# Substitutions in a nanobody against a helix-turn-helix domain protein

Target, a helix-turn-helix domain protein: MGKQYRDQEYLINVGKRLMEIREAKNITQEKLQELTGLDIRQIGRIERAETNVSISSIKLIADCLKISVSELLDV

Starting nanobody: ELQLVESGGGLVQAGGSLTVSCAASGFTLGGYRNHWSRQAPGKERELVATIGKKGGPVYADTVKGRFTISRDNAKNTLYLQMNSLKPEDTAMYYCARRRTGSPGDTYWGQGTQVTVSG

Co-folded model of the target and the binder:
Amino acid sequence: MGKQYRDQEYLINVGKRLMEIREAKNITQEKLQELTGLDIRQIGRIERAETNVSISSIKLIADCLKISVSELLDV
Amino acid sequence: ELQLVESGGGLVQAGGSLTVSCAASGFTLGGYRNHWSRQAPGKERELVATIGKKGGPVYADTVKGRFTISRDNAKNTLYLQMNSLKPEDTAMYYCARRRTGSPGDTYWGQGTQVTVSG
């Protein structure tokens, strides 16, 4: 009856990597919402590591950014 | 003392090539994500390329196909190989490391000027 396992340091690094890749591609959070269908507040929570992002969400984001999952998770 | 020292900038004609380097001391570059950014006069600093700990590069669309980021861990040095240079690439180029596990902590070098004449 515990909470889901959560590696906060890893989530912080993933969120920072997402921000870096978005900035490199000149993609706003609003544009990423358009590309992914994820709500802009959820994108913000992912980037700030305020949520334990699902592997499915990671795959969706990588696909929409036209990168591999391994490039996104190279943290 | 932590240092990032960029070098290799200069004046180059449009269509030419130039490689800028960033030598790190006081820490190991390969333990961090690293990137190159640039700032032209009157413009905001923009991220040009980023490289992950395992060497996965990602590029700004404006430089993709022309620029290559790389890291030589044995020399503790980050590189940006710039080909097919355009006057729009004229800027001060900065290397940076990203701190793992903590928000907001980026360490920057002093920059090296790249000027592309038409």
């Amino acid at each position: 009856m515990g909470k889901q396992y959560r590696d906060q340091e890893y989530l912080i690094n993933v969120g920072k990597r997402l921000m870096e890749i978005r900035e490199a591609k000149n993609i706003t959070q609003e544009k990423l919402q358009e590309l992914t269908g994820l709500d802009i507040r959820q994108i913000g929570r992912i980037e700030r590591a305020e949520t334990n992002v699902s592997i499915s969400s990671i795959k969706l984001i990588a696909d929409c950014l036209k990168i591999s999952v391994s490039e996104l998770l190279d943290v | 003392e932590l240092q990032l020292v960029e070098s290799g900038g200069g004046l180059v004609q449009a269509g030419g090539s130039l490689t800028v380097s960033c030598a790190a001391s006081g820490f190991t570059l390969g333990g961090y994500r690293n990137h190159w950014s640039r700032q032209a006069p009157g413009k905001e600093r923009e991220l040009v390329a980023t490289i992950g700990k395992k060497g996965g590069p990602v590029y700004a669309d404006t430089v993709k196909g022309r620029f290559t980021i790389s890291r030589d861990n044995a020399k503790n040095t980050l590189y940006l190989q710039m080909n097919s240079l355009k006057p729009e690439d004229t800027a001060m180029y900065y290397c940076a490391r990203r701190r793992t596990g903590s928000p907001g902590d980026t360490y920057w070098g002093q920059g090296t000027q790249v000027t592309v004449s038409g």

The site combines a helical face of the target, including K16, R17, E20, I21 and A24, with its terminal residues D74 and V75. The nanobody's CDR2 loop lies against this tail, while CDR1 and CDR3 meet the helix and framework residue L47 rests on target A24. Residues are numbered sequentially along each chain, not by an antibody scheme.

All structures and outcomes here are computed, and none is measured in the laboratory. Each step modifies the best design so far, the incumbent, and is compared with it.

## Step 1: G56->S

Binder G56, in CDR2, forms backbone hydrogen bonds to target R17 and D74. With serine here, the design is predicted to bind better and becomes the incumbent. S56 keeps those bonds, packs against target E71 and D74, and adds a hydrogen bond to D74. A small hydroxyl side chain probably suits this acidic spot because it can donate a bond without displacing the backbone.

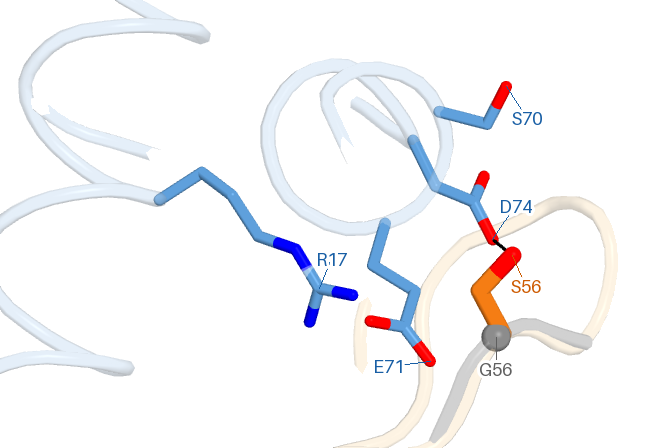
G56->S beside target R17, S70, E71 and D74, with the old residue in gray, the new in orange and the target in blue. In every panel, a dashed line is a polar contact in that particular model; the text goes by what most predictions agree on, which may be fewer bonds.

## Step 2: K53->T, K54->Q and S102->P

In CDR2, K53 and K54 bond to target D74 through their backbones and lie against V75 and D74, respectively. The backbone of S102, in CDR3, bonds to target K16. Replacing all three leaves the prediction about level, so the incumbent stays.

T53 adds hydrogen bonds to the target's tail, and Q54 behaves like the lysine. P102 loses the K16 bond, but binder G101 picks one up. Gains and losses may cancel, or each may be small.

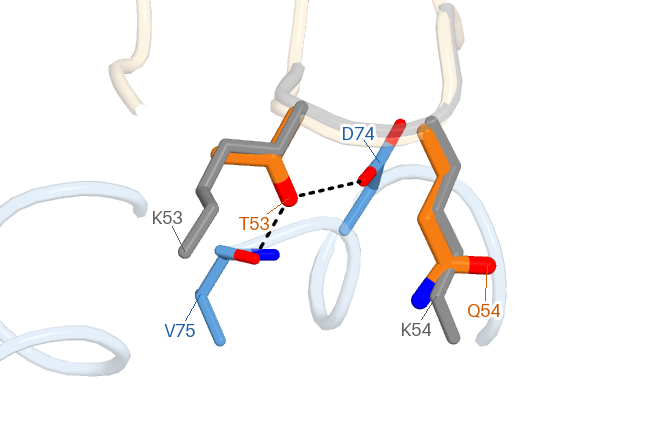
K53->T and K54->Q with target D74 and V75.

## Step 3: G31->D

G31, in CDR1, has no persistent contact with the target. The calculation is indifferent to aspartate here, and glycine is retained. D31 finds no partner either, as expected for a position outside the interface.

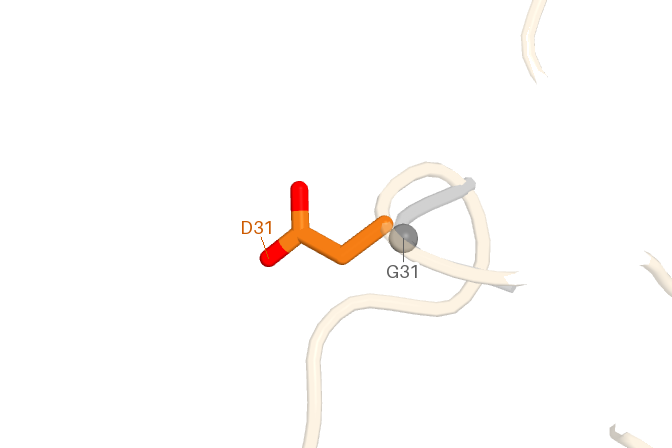
G31->D, with no target residue near enough to show.

## Step 4: R98->K

R98, in CDR3, packs against target E20 and forms a salt bridge with it. Lysine comes out about even in the prediction and is not adopted. K98 keeps the packing without the salt bridge, which suggests that this ion pair contributes little.

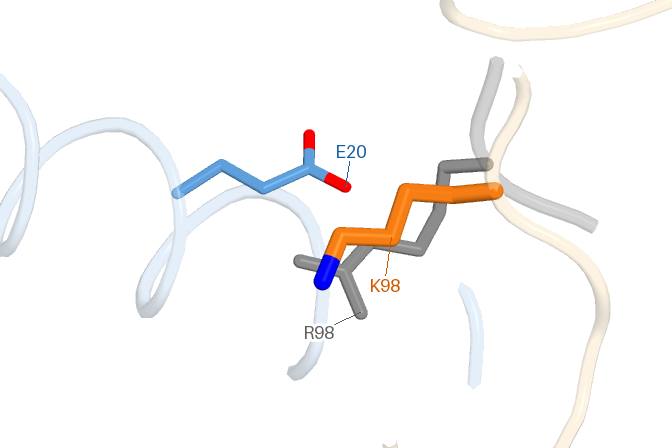
R98->K next to target E20.

## Step 5: P57->N

P57, in CDR2, only grazes target E71. Asparagine is disfavored by the calculation, so proline stays. The variant cannot be placed reliably on the target, leaving no contacts to explain the loss. Proline's rigid ring may help hold the neighboring backbone in shape.

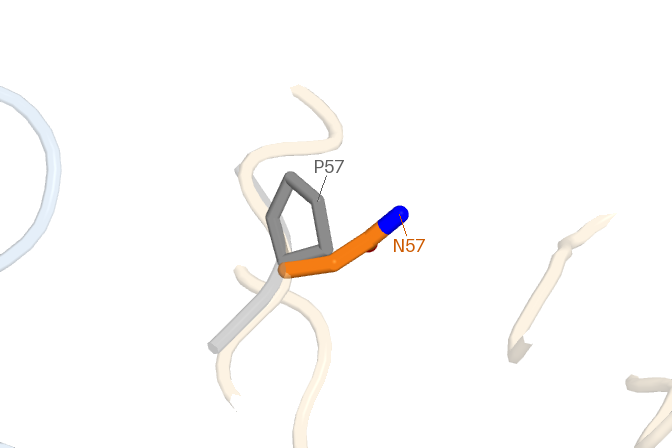
P57->N, with no target residue within drawing range.

## Step 6: R33->F, K54->Q and T100->R

R33, in CDR1, lies against target R17 and E20 and forms a salt bridge with E20. Binder K54 contacts target D74, and T100, in CDR3, rests on target N13. The combination comes out ahead in the prediction, and all three substitutions are carried forward.

F33 packs among target N13, K16, R17 and V75. Q54 preserves the D74 contacts, while R100 only brushes N13 and V75. Elsewhere, binder K53 gains a backbone-to-backbone bond with D74, and T50 gains packing on E20. An aromatic ring covering valine and the aliphatic parts of long side chains is a plausible source of the gain, though this step does not isolate it.

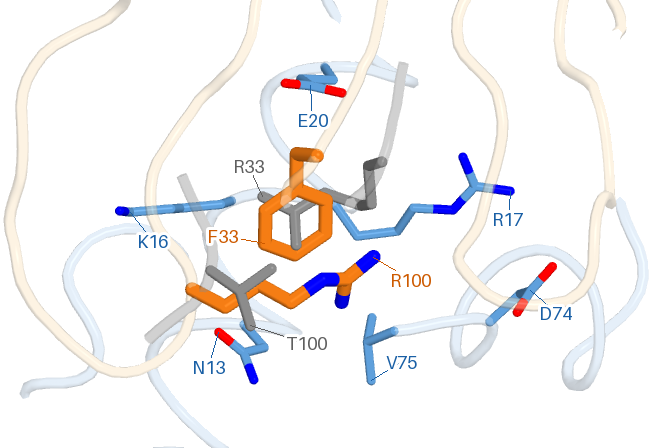
R33->F and T100->R among target N13, K16, R17, E20, D74 and V75.

## Step 7: V58->I, R98->D and P103->K

V58, in CDR2, touches target I21. In CDR3, R98 pairs with target E20, and P103 makes glancing contact with I12 and K16. Together the substitutions are predicted to boost binding, giving a new incumbent.

I58 reaches target E71 as well as I21, and K103 donates a hydrogen bond to the backbone of target R48. D98 trades a salt bridge for a like charge near E20. The added reach at 58 and 103 may outweigh any repulsion.

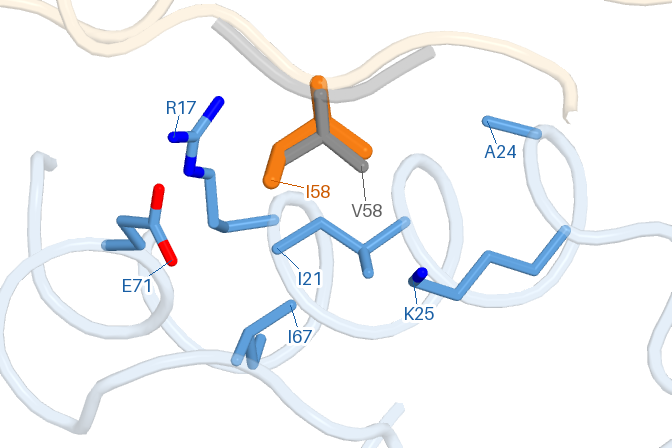
V58->I with target R17, I21, A24, K25, I67 and E71.

## Step 8: G31->D, R99->E and G104->Q

Binder G31 has no target partner. In CDR3, R99 bonds to target K16 through its backbone, and G104 skims the same lysine. Predicted binding is essentially unchanged, and the incumbent stands. The contacts also stay the same. Position 99 probably tolerates charge reversal because its bond comes from the main chain.

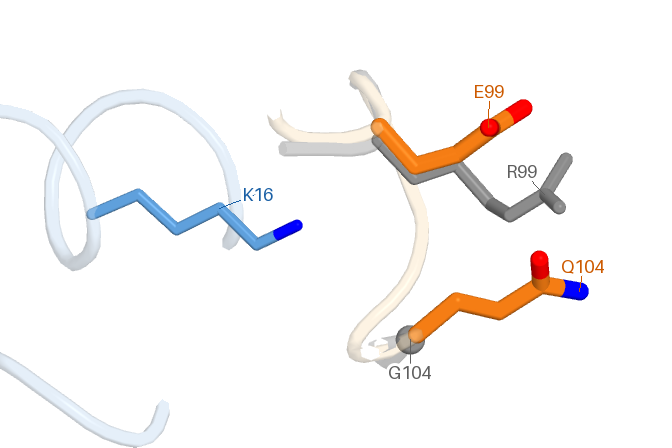
R99->E and G104->Q around target K16.

## Step 9: T50->E

In the incumbent, T50 of CDR2 packs against target E20 and hydrogen-bonds to it. The glutamate variant is predicted to bind far worse and is discarded.

E50 puts a negative charge beside E20. Binder L47 loses its packing on target E20 and A24, and K53 loses its backbone-to-backbone bond with D74. Repulsion and extra bulk at this close contact probably disturb the wider interface.

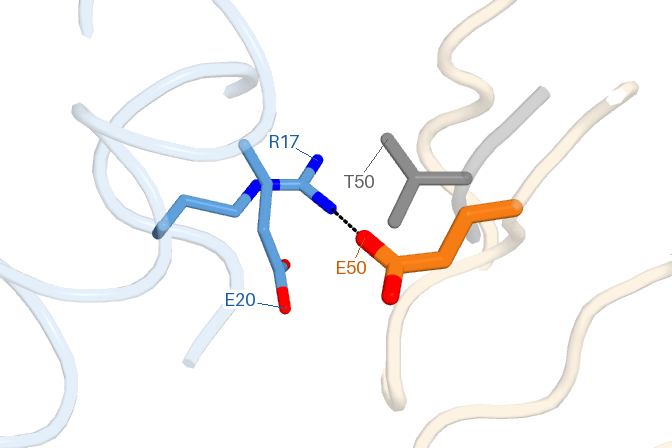
T50->E facing target R17 and E20.

## Step 10: G31->D, D98->R and R99->E

Binder G31 is off the interface, D98 sits near target E20, and the R99 backbone bonds to target K16. The calculation finds little difference, so none of these substitutions is kept.

R98 forms salt bridges with target E20 and E23, and E99 keeps the backbone bond, but binder K103 lets go of R48. As in step 4, a salt bridge from position 98 brings no evident net advantage.

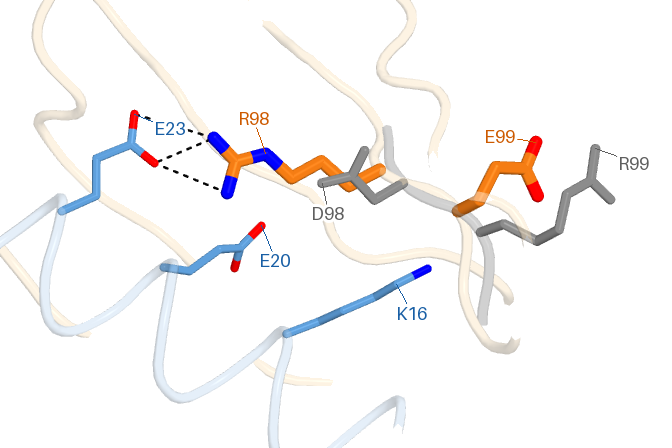
D98->R and R99->E with target K16, E20 and E23.

## Step 11: R99->F

Binder R99 holds target K16 by a backbone hydrogen bond. Phenylalanine is computed to be unfavorable, and arginine remains.

F99 packs on target I12 and K16, and binder H35 gains a bond to E20. However, the backbone bonds from 99 and 102 to K16 disappear, as does the bond from K103 to target R48. Since glutamate is tolerated here, the likely problem is that seating the ring pulls CDR3 out of position.

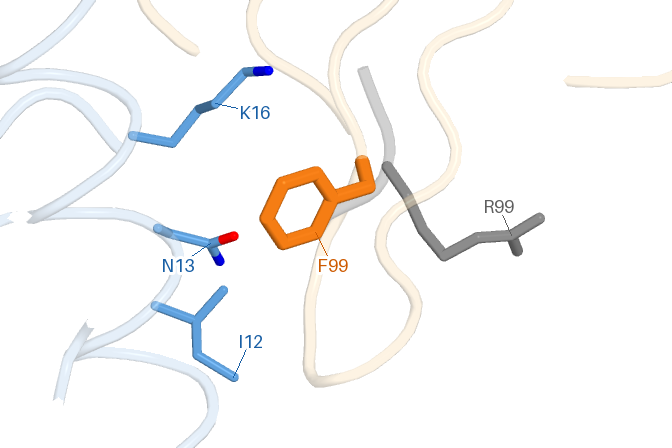
R99->F against target I12, N13 and K16.

## Step 12: K53->M

Binder K53 bonds to target D74 through its backbone and leans on V75. Methionine neither helps nor hurts appreciably in the prediction, and lysine stays. M53 reproduces these contacts, so the positive charge appears dispensable.

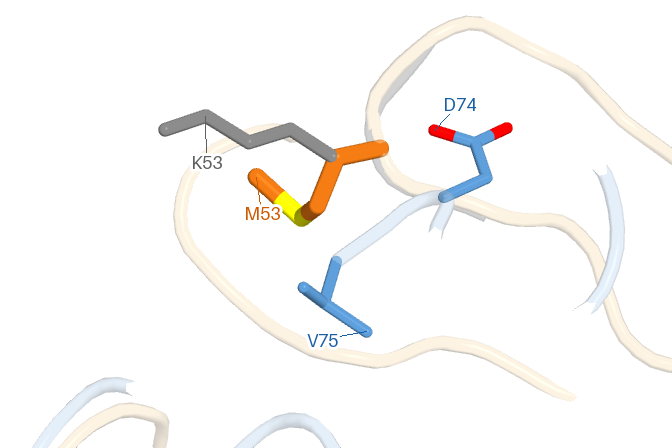
K53->M alongside target D74 and V75.

## Step 13: K103->G

Binder K103 reaches the backbone of target R48. Removing its side chain is predicted to diminish binding, so the incumbent is retained.

G103 makes no lasting contact, binder S102 loses its bond to target K16, and T50 no longer packs on E20. Losing an anchor while adding glycine's flexibility probably loosens CDR3.

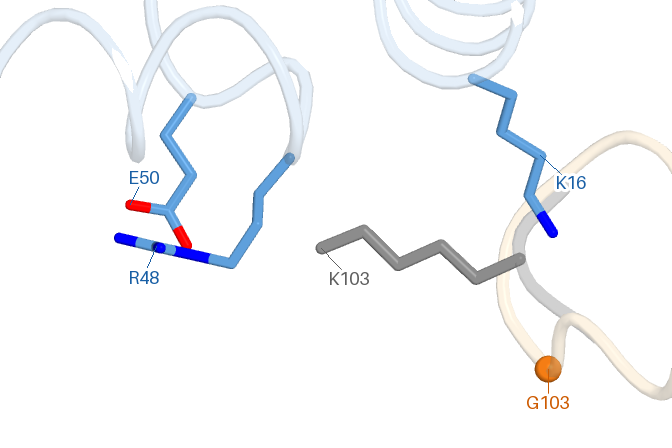
K103->G near target K16, R48 and E50.

## Step 14: N34->M, D98->R and G104->Q

N34, in CDR1, has no stable target contact. Binder D98 lies near target E20, and G104 lightly touches K16. This variant comes out far behind in the prediction and is set aside.

M34 just reaches E20, R98 bridges to E20 and E23, and Q104 has no partner. The bond from K103 to target R48 is lost. Because D98->R and G104->Q each appear in earlier neutral combinations, suspicion falls on N34->M, perhaps through altered packing within the nanobody. The contacts alone do not explain so large a loss.

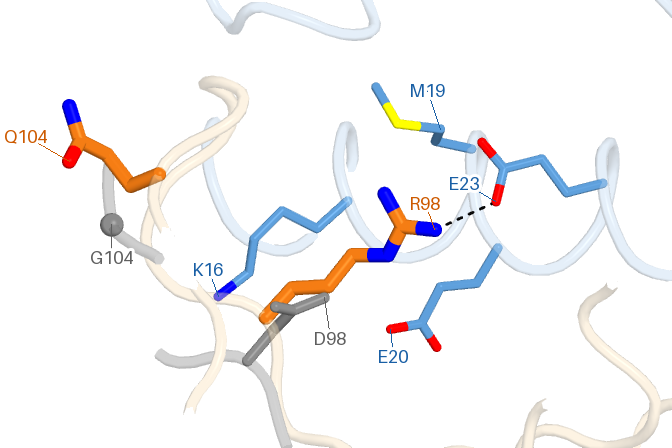
D98->R and G104->Q with target K16, M19, E20 and E23.

## Step 15: F33->D, K53->V and S102->P

Binder F33 covers target N13, K16 and V75, K53 lies along the target's tail, and S102 bonds to K16. The set is strongly disfavored by the calculation and is dropped.

No dependable binding arrangement emerges. Position 53 has accepted other residues, and P102 is tolerated in step 2, so F33->D is the leading suspect. It removes the ring and introduces an acid in the neighborhood of target E20.

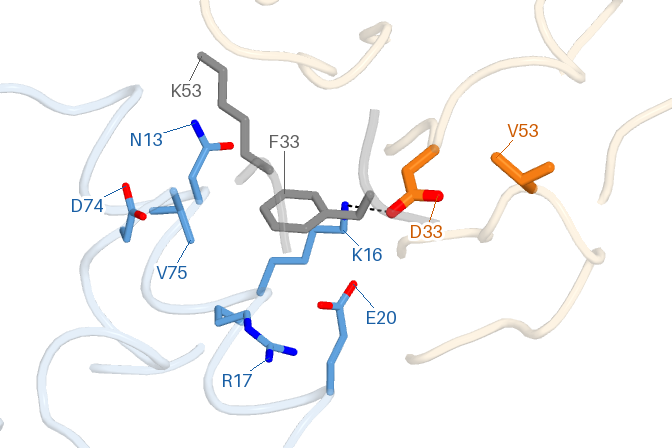
F33->D and K53->V amid target N13, K16, R17, E20, D74 and V75.

## Step 16: F33->R, K53->I and K103->S

Binder F33 rests on target N13, K16 and V75, K53 contacts D74 and V75, and K103 bonds to R48. The variant is predicted to bind worse, leaving the incumbent in place.

R33 regains its salt bridge with target E20 but lacks the ring's packing, and binder T50 loses its hold on E20. I53 gives up the backbone-to-backbone bond with D74, and S103 has no steady partner. Any of these losses could contribute.

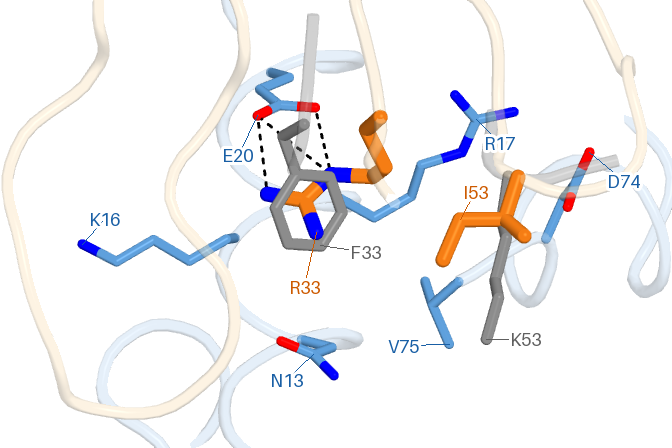
F33->R and K53->I with target N13, K16, R17, E20, D74 and V75.

## Step 17: Q54->H, I58->H and S102->M

Binder Q54 contacts target D74, I58 sits against I21 and E71, and the S102 backbone bonds to K16. The changes are computed to be highly unfavorable and are not kept.

The nanobody's placement becomes too uncertain to read contacts from. A polar, flat histidine may fit poorly where isoleucine meets I21, but the other substitutions cannot be excluded.

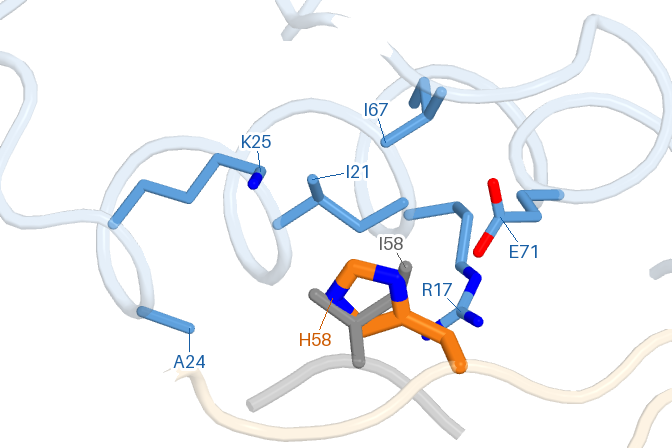
I58->H beside target R17, I21, A24, K25, I67 and E71.

## Step 18: F33->H, G101->N and S102->K

Binder F33 packs against target N13, K16 and V75, while the backbones of G101 and S102 in CDR3 bond to N13 and K16, respectively. These substitutions are predicted to diminish binding sharply, and the incumbent stays.

H33 still packs against the target and adds a hydrogen bond to E20. N101 and K102, however, lose their backbone bonds and merely graze target I12, and K103 releases R48. Disruption of CDR3 seems a likely cause, although the more polar ring may share the blame.

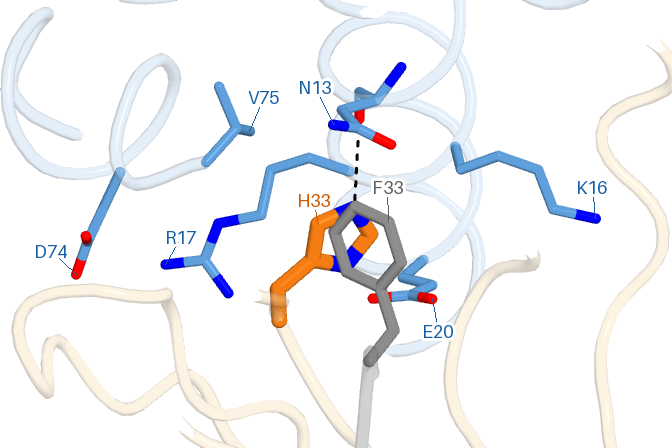
F33->H among target N13, K16, R17, E20, D74 and V75.

## The resulting design

The best design overall is the incumbent from step 7: ELQLVESGGGLVQAGGSLTVSCAASGFTLGGYFNHWSRQAPGKERELVATIGKQGSPIYADTVKGRFTISRDNAKNTLYLQMNSLKPEDTAMYYCARDRRGSKGDTYWGQGTQVTVSG

It carries R33->F, K54->Q, G56->S, V58->I, R98->D, T100->R and P103->K. It comes out far ahead of the start in the prediction, with moderate confidence in the modelled interface.

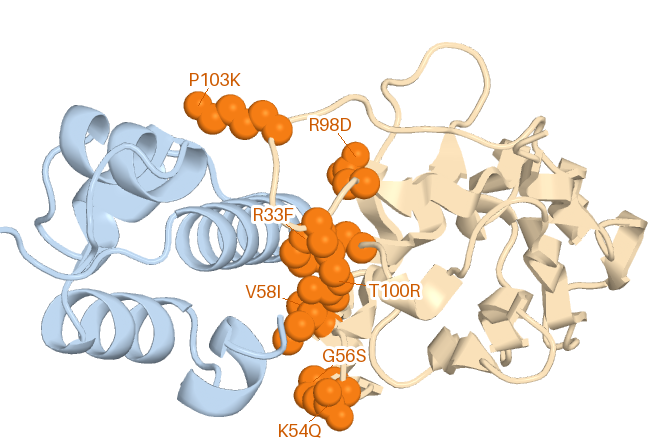
The whole final complex, with the target in pale blue, the binder in pale orange and side chains that differ from the start as orange spheres.

## What this target wants from a binder

The predictions favor a CDR2 whose backbone, from 53 to 56, bonds to target D74, reinforced by a small hydrogen bond donor, serine, at 56. They prefer proline to asparagine at 57, and a compact, neutral threonine at 50 against target E20. In CDR3, they favor backbone bonds from 99, 101 and 102 to target N13 and K16, with a long donor such as lysine at 103 reaching R48.

Hydrophobic packing also appears favored, with phenylalanine at 33 against target K16 and V75 and isoleucine at 58 against I21, although the evidence comes only from combined substitutions. Binder positions 31, 53, 54 and 98 tolerate some variation, and salt bridges to target E20 bring no clear predicted benefit.

The calculations argue against glutamate at 50, phenylalanine at 99 and glycine at 103. Less certainly, they warn against charged residues at 33, methionine at 34, histidine at 58 and larger side chains at 101 and 102. New side-chain contacts tend to be favored only when the loops keep their backbone hydrogen bonds to the target.